Student: The target is a DUF302 domain-containing protein from Thermoprotei, or possibly one domain of it: MNIKRCKLDIEECIQTIKSRITSNGAKIFAEIDHSKNAKDVGLSLGEDRVIIFGNPAAGTILMQIDRKISYDLPLRIAIWKDDNNNTFVEYKMPSEIAKEYGINHNILKKMDEFMNIILEGILE
The starting design is a 66-residue minibinder: GFLGFPSEEAARRFFEQILDLMERSIRRGDRAEFGFLRFMFKDDIEELSEELARRLERLYREMMSQ

A model of the two together, with the target as the first chain:
């Protein structure tokens, strides 16, 4: 598990990550706004966003090797503020996820590199 | 194994499907998807089969001609 401080304010951090995901050929499958969901039921939570993303081609090769990894795919990144107004990005690398299933495949190096591309230069 | 597949036939079938998908992305003008698929799978395709590697090179040249 990786938790890193983002150099950008939270909205800019979110939009930068989303833009890099799509411009590099991956798809955003879902976006969960935990803060809005809390507000909708009368509760308060600082900004907290989960982006669920990937490309089916990469995920399919892993699931063909071992169906059990389906529980942990596609990839996700959480972006949230702490009580001091600092922005954090929380994620697992694809290789970290696959290790829990005993999967070792060369595609994981490429998937890890993709993560590094979308996060380049914006984390401390 | 064969790039994590149980057989060379299984691996070849998967990467033929990837190349078909890349060809369709050219027809849609989807340069980002083409780029992703090539980035992700070029090395595996080239390791598995010279025939598939030649197809990949032809698709790349076609994409770059647009």
């Amino acid at each position: 598990m990786n938790i890193k401080r983002c150099k950008l304010d939270i909205e800019e951090c979110i939009q930068t990550i989303k833009s890099r995901i799509t411009s590099n050929g991956a798809k955003i499958f879902a976006e969960i706004d935990h803060s809005k969901n809390a507000k909708d039921v009368g509760l308060s939570l600082g900004e907290d966003r989960v982006i669920i993303f990937g490309n089916p081609a990469a995920g399919t090769i892993l699931m063909q090797i071992d169906r059990k990894i389906s529980y942990d795919l596609p990839l996700r990144i959480a972006i949230w503020k702490d009580d001091n107004n600092n922005t954090f990005v929380e994620y697992k690398m694809p290789s970290e996820i696959a290790k829990e299933y005993g999967i070792n495949h060369n595609i994981l190096k490429k998937m890890d590199e993709f993560m590094n591309i979308i996060l380049e230069g914006i984390l401390e | 194994g064969f790039l994590g597949f149980p057989s060379e036939e299984a691996a070849r079938r998967f990467f033929e499907q990837i190349l078909d998908l890349m060809e369709r992305s050219i027809r849609r003008g989807d340069r980002a998807e083409f780029g992703f698929l090539r980035f992700m799978f070029k090395d595996d395709i080239e390791e598995l089969s010279e025939e598939l590697a030649r197809r990949l090179e032809r698709l790349y040249r076609e994409m770059m001609s647009q």
Where do they meet?

Tutor: The structures and binding effects are all computed, not measured, and may be mistaken. The site is a largely helical target surface, with Ala57, Ala58, Ile61, Ile107 and Phe114 among polar residues such as Asn55 and Lys110. The binder presents Phe36, Phe39, Met40, Phe41 and Asp43 from its second helix, Phe14 from its first, and Leu3 and Phe5 from a loop. We compare each variant with the best design so far, the reference.

Student: Does Met40→Leu in the binder cost us any binding?

Tutor: No, predicted binding holds. Methionine lies against the target's Ala58, Ile107, Lys110 and Met111. The shorter, branched leucine keeps Ala58 and Ile107 and trades the others for Asn55. The reference stays.

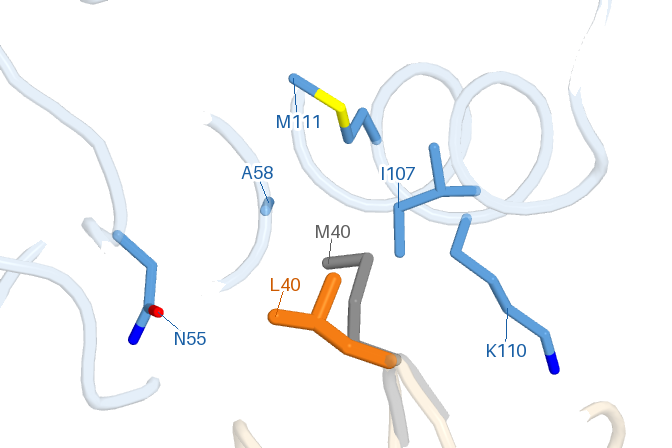
Met40→Leu, with the old side chain gray, the new one orange, and target Asn55, Ala58, Ile107, Lys110 and Met111 blue. These views use one predicted model apiece and draw its polar contacts as dashes; a bond that most other predictions lack is treated as absent in the text.

Student: Does the variant with Leu3→Tyr, Gly4→Met and Asp43→Tyr hold on more tightly?

Tutor: Seemingly not; its modelled grip loosens. In the reference, Leu3 makes a backbone hydrogen bond to target His105, and Asp43 forms a salt bridge with target Lys110. Tyrosine lacks the charge for that bridge, but the variant cannot be placed reliably, so the cause is uncertain.

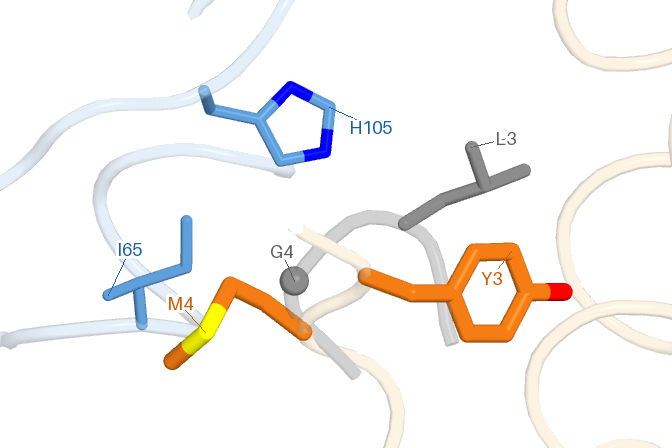
Gly4→Met and Leu3→Tyr, with target Ile65 and His105.

Student: How would you categorise Gly4→Tyr with Phe41→Leu?

Tutor: As affinity-reducing, by prediction. The tyrosine reaches target Ile65, Ile103 and Asn104, hydrogen-bonding to Asn104's backbone, but binder Leu3 and Phe5 lose their contacts. Leu41 keeps target Ile107 and swaps Ala57 for Ile61. Either a disturbed loop or the missing ring could be responsible.

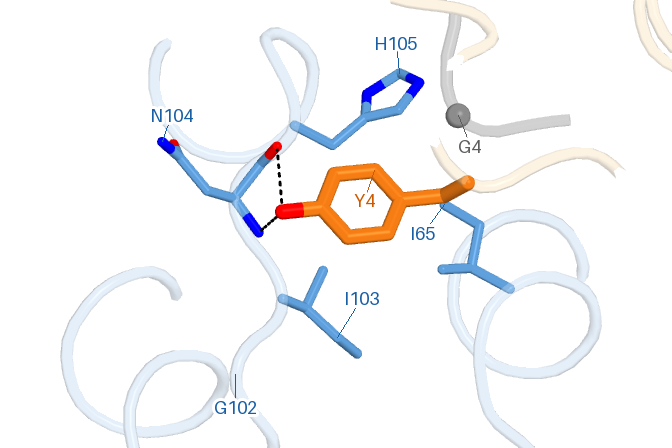
Gly4→Tyr, with target Ile65, Ile103, Asn104 and His105.

Student: Before I put Phe39→Lys on the order sheet, does it hurt binding?

Tutor: Yes, binding is expected to suffer. The ring rests against target Lys110 and Glu113, whereas lysine makes only a backbone hydrogen bond to Lys110. Charged residues have nonpolar stems, and phenylalanine probably covers these better.

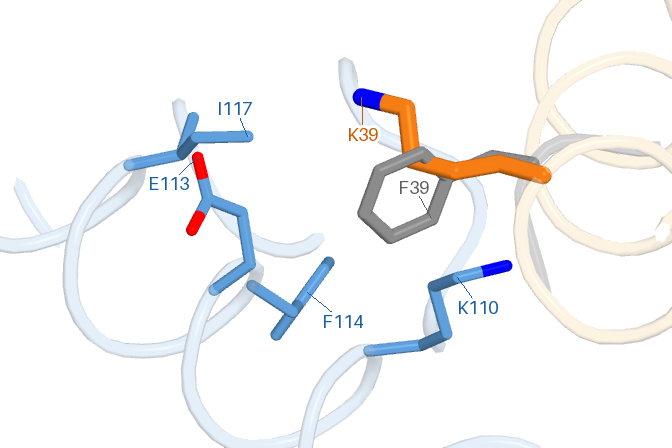
Phe39→Lys, with target Lys110, Glu113, Phe114 and Ile117.

Student: Is Phe5→Leu with Phe36→Asp and Leu37→Asp a gain, a loss or neutral?

Tutor: A large predicted loss. In the reference, Phe5 meets target Ile61, and Phe36 nestles among target Gly25, Asn55, Ala58 and Phe114. The variant has no dependable bound structure. Burying negative charge is plausibly costly, though no mutation is isolated here.

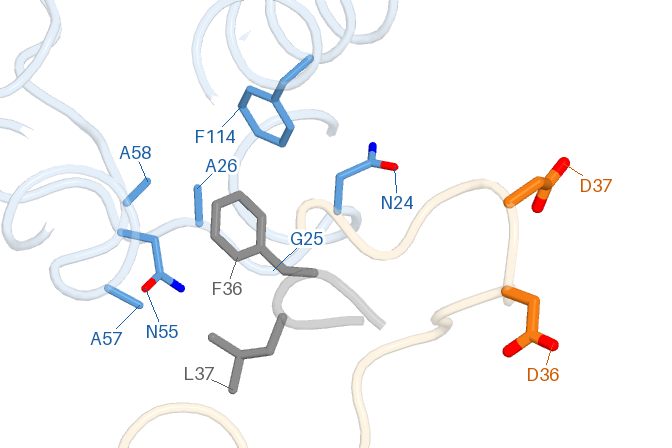
Phe36→Asp and Leu37→Asp laid onto the reference's pose, with target Gly25, Asn55, Ala57, Ala58 and Phe114.

Student: Do Gly1→Asn and Gly35→Asn cost us anything?

Tutor: No cost; computed binding holds. Neither the binder's first residue nor position 35 in its second helix engages the target consistently, before or after. We keep the reference.

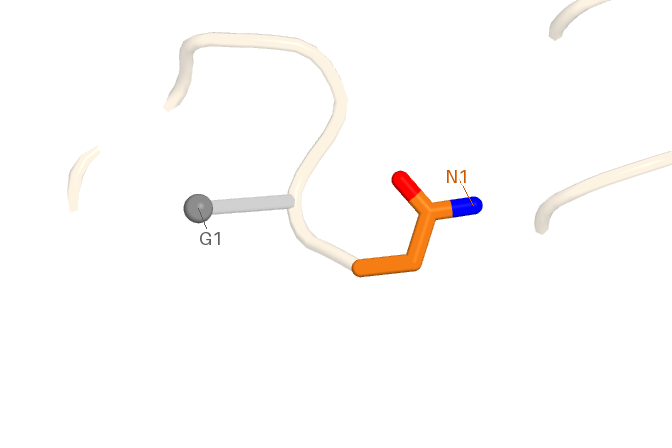
Gly1→Asn, with the old binder laid onto the new pose and no target residue near enough to draw.

Student: Do Glu33→His and Phe36→Thr tighten the hold?

Tutor: Seemingly not; the predicted grip is far looser. Glu33 only grazes target Gly25, while Phe36 is well embedded, so I suspect small, polar threonine cannot replace the ring. With paired mutations and no trustworthy placement, that remains an inference.

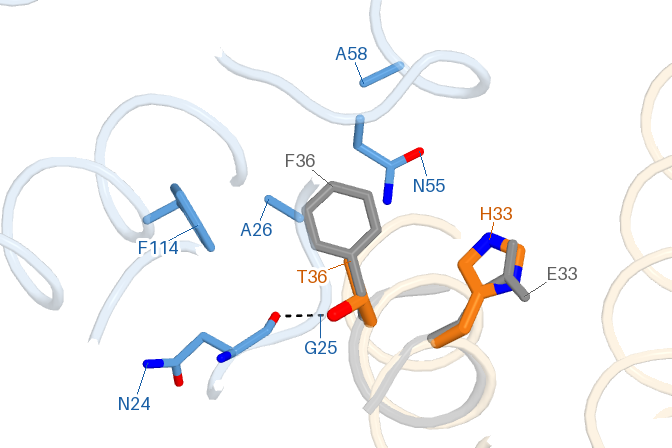
Phe36→Thr and Glu33→His, with target Gly25, Asn55, Ala58 and Phe114.

Student: Is Asp44→Leu affinity-enhancing, affinity-reducing or neutral?

Tutor: Affinity-enhancing, in the prediction. Aspartate, on the second helix, only brushes target His105 and Asn106. Leucine settles against His105 and Ile107, probably extending the hydrophobic interface where a carboxylate offers little. This variant becomes the reference.

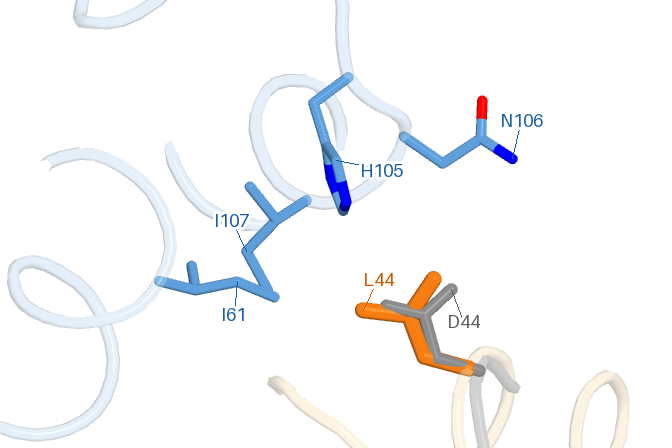
Asp44→Leu, with target Ile61, His105, Asn106 and Ile107.

Student: Before I order Ile18→Val, Ala32→Glu and Leu37→Lys together, do they hurt?

Tutor: Yes, modelled binding suffers. Shortening residue 18 in the first helix removes its contact with target Ala57. Glu32 meets target Ser23, and Lys37 hardly reaches target Asn55. Binder Phe41 picks up target Ala58 and Ile61, which binder Phe36 and Phe5 respectively lose. The new charges may unsettle the fit, but I cannot separate the effects.

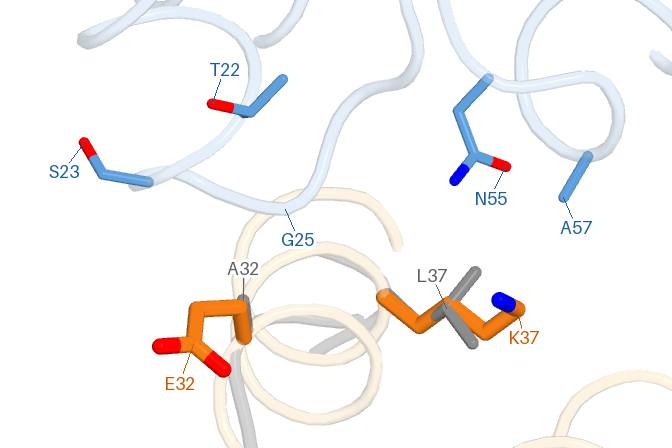
Ala32→Glu and Leu37→Lys, with target Ser23, Gly25, Asn55 and Ala57.

Student: How would you label Glu62→Arg: gain, loss or neutral?

Tutor: Neutral for predicted binding. This position on the binder's third helix has no lasting contact with the target, whichever charge it carries. The reference is unchanged.

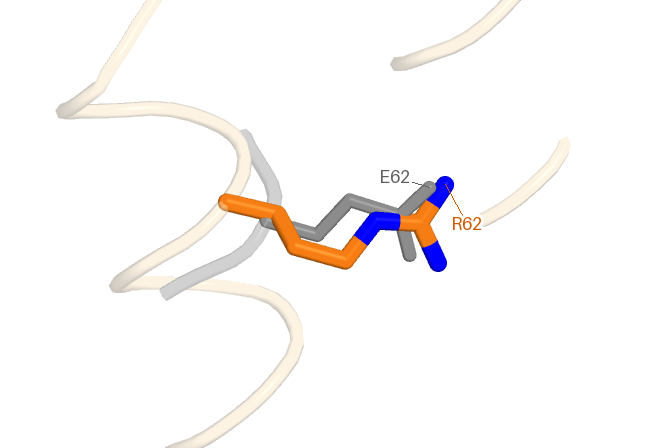
Glu62→Arg, with no target residue close enough to show.

Student: Do Phe14→Gln and Phe36→His cost us binding?

Tutor: Yes, a great deal is predicted to be lost. Phe14 covers target Thr60, Ile61 and Gln64; glutamine only hydrogen-bonds to Gln64. His36 hydrogen-bonds to target Asn55 and the Asn24 backbone but loses Ala58. Polar groups must shed water to bind, and these new bonds apparently fail to repay that and the lost packing.

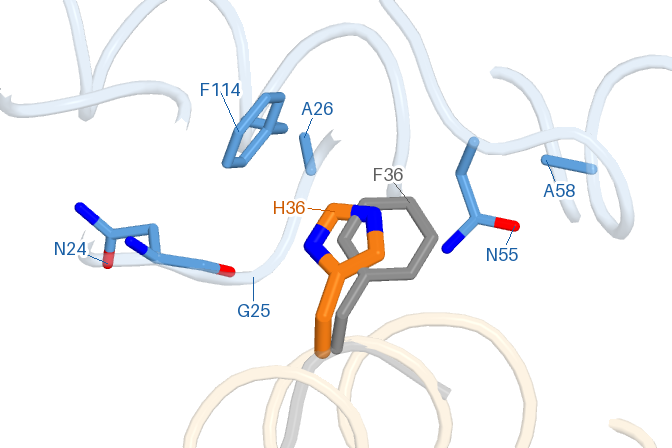
Phe36→His, with target Asn24, Gly25, Asn55, Ala58 and Phe114.

Student: Does the Glu33→Asn variant hold on more tightly?

Tutor: Seemingly not; its computed grip stays similar. A glancing contact with target Gly25 gives way to a hydrogen bond with target Asn55, perhaps worth no more than one with water. It is not carried forward.

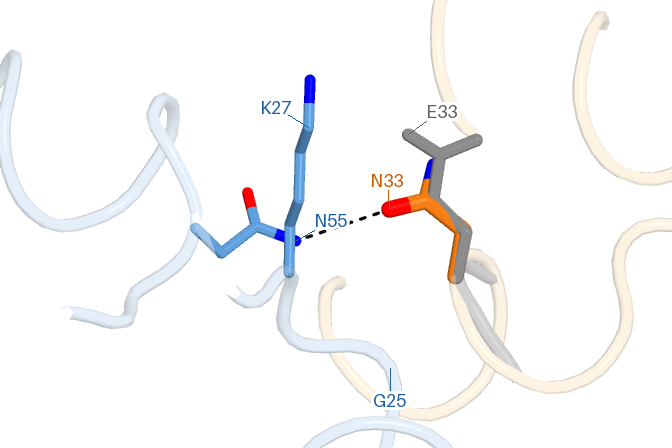
Glu33→Asn, with target Gly25, Lys27 and Asn55.

Student: Which category does Phe39→Tyr fall into?

Tutor: Affinity-reducing, as modelled. Tyrosine stays against target Lys110, but a hydrogen bond replaces the packing with target Glu113, and binder Phe36 loses target Ala58. Since lysine also fares worse here, the position seems to prefer a wholly nonpolar ring.

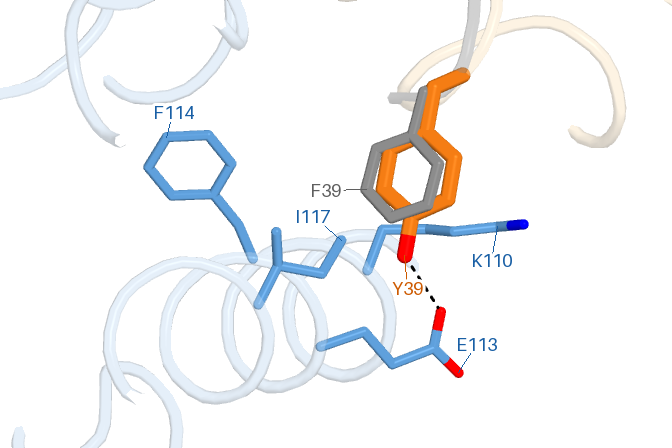
Phe39→Tyr, with target Lys110, Glu113, Phe114 and Ile117.

Student: Before Phe36→Leu with Leu37→Phe goes on the order sheet, does the pair hurt?

Tutor: No, it is actually predicted to help. Leu36 keeps target Gly25, Asn55 and Phe114 and exchanges Ala58 for Ala26. Phe37 leans on target Ala57, which leucine only skims. Binder Met40 gains target Phe114, and binder Phe41 gains target Ala58 and Ile61, though binder Phe5 loses Ile61. Redistributing hydrophobic bulk may seat the helix better. Both mutations enter the reference.

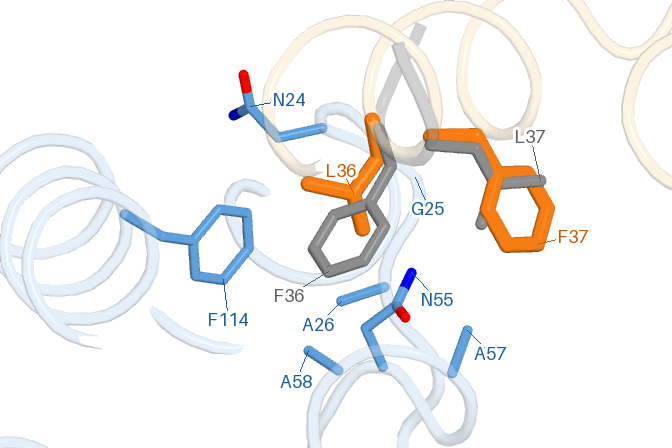
Phe36→Leu and Leu37→Phe, with target Gly25, Ala26, Asn55, Ala57 and Phe114.

Student: Gain, loss or neutral for Glu16→Ser with Met40→Leu?

Tutor: A predicted gain. Residue 16, on the first helix, stays clear of the target. Leu40 retains target Ile107 and Lys110 and trades Met111 and Phe114 for Asn55, while binder Phe37 loses target Ala57. Met40→Leu alone is neutral in the starting design, so its changed neighbours or Ser16 may matter. Both mutations are kept.

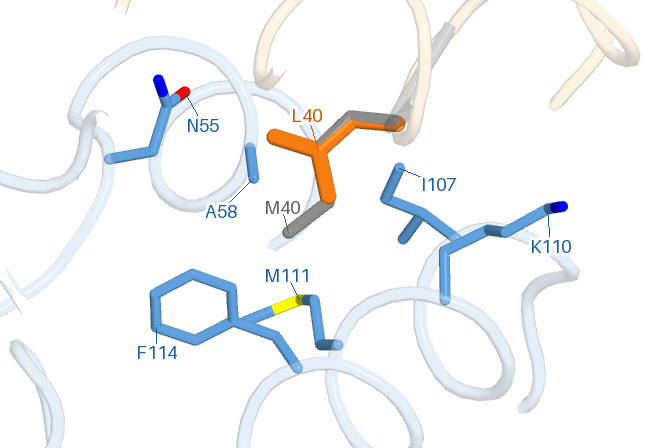
Met40→Leu, with target Asn55, Ile107, Lys110, Met111 and Phe114.

Student: Do Glu9→Ala, Ile18→Val and Arg24→Glu cost us anything?

Tutor: No, they gain predicted binding. Of these first-helix positions, only 18 touches the target, lightly at Ala57 both before and after. Binder Phe5 gains target Ile61 and Gln64, binder Phe14 gains target Ala57, and binder Leu36 loses target Asn55. The binder may settle differently, but the mutated residues' own contacts don't explain the gain. This becomes the reference.

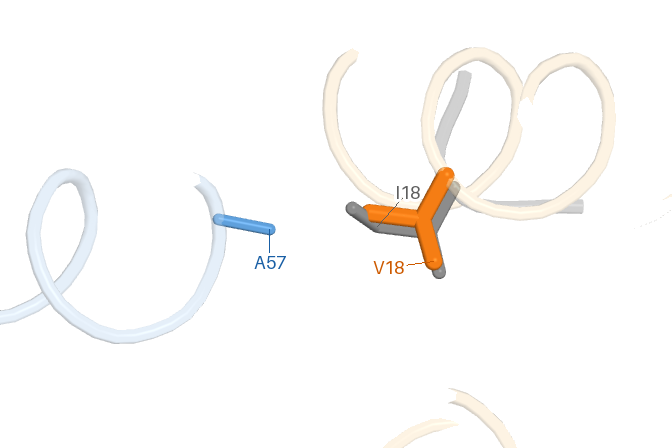
Ile18→Val, with target Ala57.

Student: Which design is best overall?

Tutor: That one, predicted to bind far better than the start. It carries Glu9→Ala, Glu16→Ser, Ile18→Val, Arg24→Glu, Phe36→Leu, Leu37→Phe, Met40→Leu and Asp44→Leu: GFLGFPSEAAARRFFSQVLDLMEESIRRGDRAEFGLFRFLFKDLIEELSEELARRLERLYREMMSQ

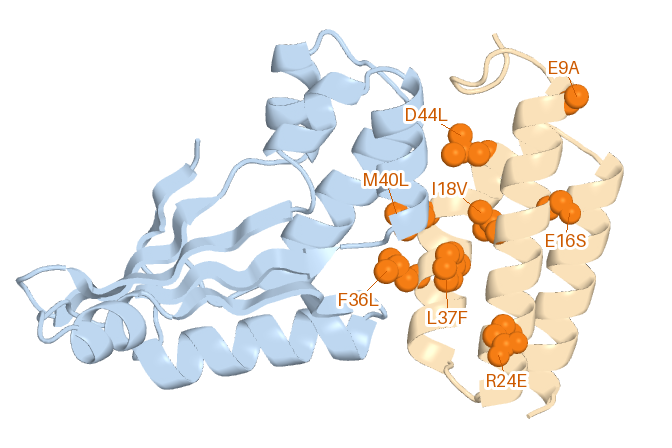
The final complex, with the target pale blue, the binder pale orange, and side chains that differ from the start as orange spheres.

Student: So what does this target want from a binder?

Tutor: The predictions favor a hydrophobic face on the binder's second helix. In the confidently modelled final interface, Leu36 meets target Gly25, Ala26 and Phe114, Phe39 covers target Lys110 and Glu113, and Leu40, Phe41 and Leu44 gather around target Ile107. Binder Phe5, Phe14 and Phe15 surround target Ile61. Binder Asp43 keeps its salt bridge to target Lys110, and binder Leu3 its backbone bond to target His105.

The clearest support is for leucine at binder position 44 and phenylalanine at 39, where single mutations isolate the effect. Leucine or methionine suits 40. Combined variants suggest keeping 36 and 37 large and nonpolar, retaining the rings at 14 and 41, and leaving Gly4 small. Above all, the predictions favor avoiding polar or charged replacements on the hydrophobic face, even when they add hydrogen bonds.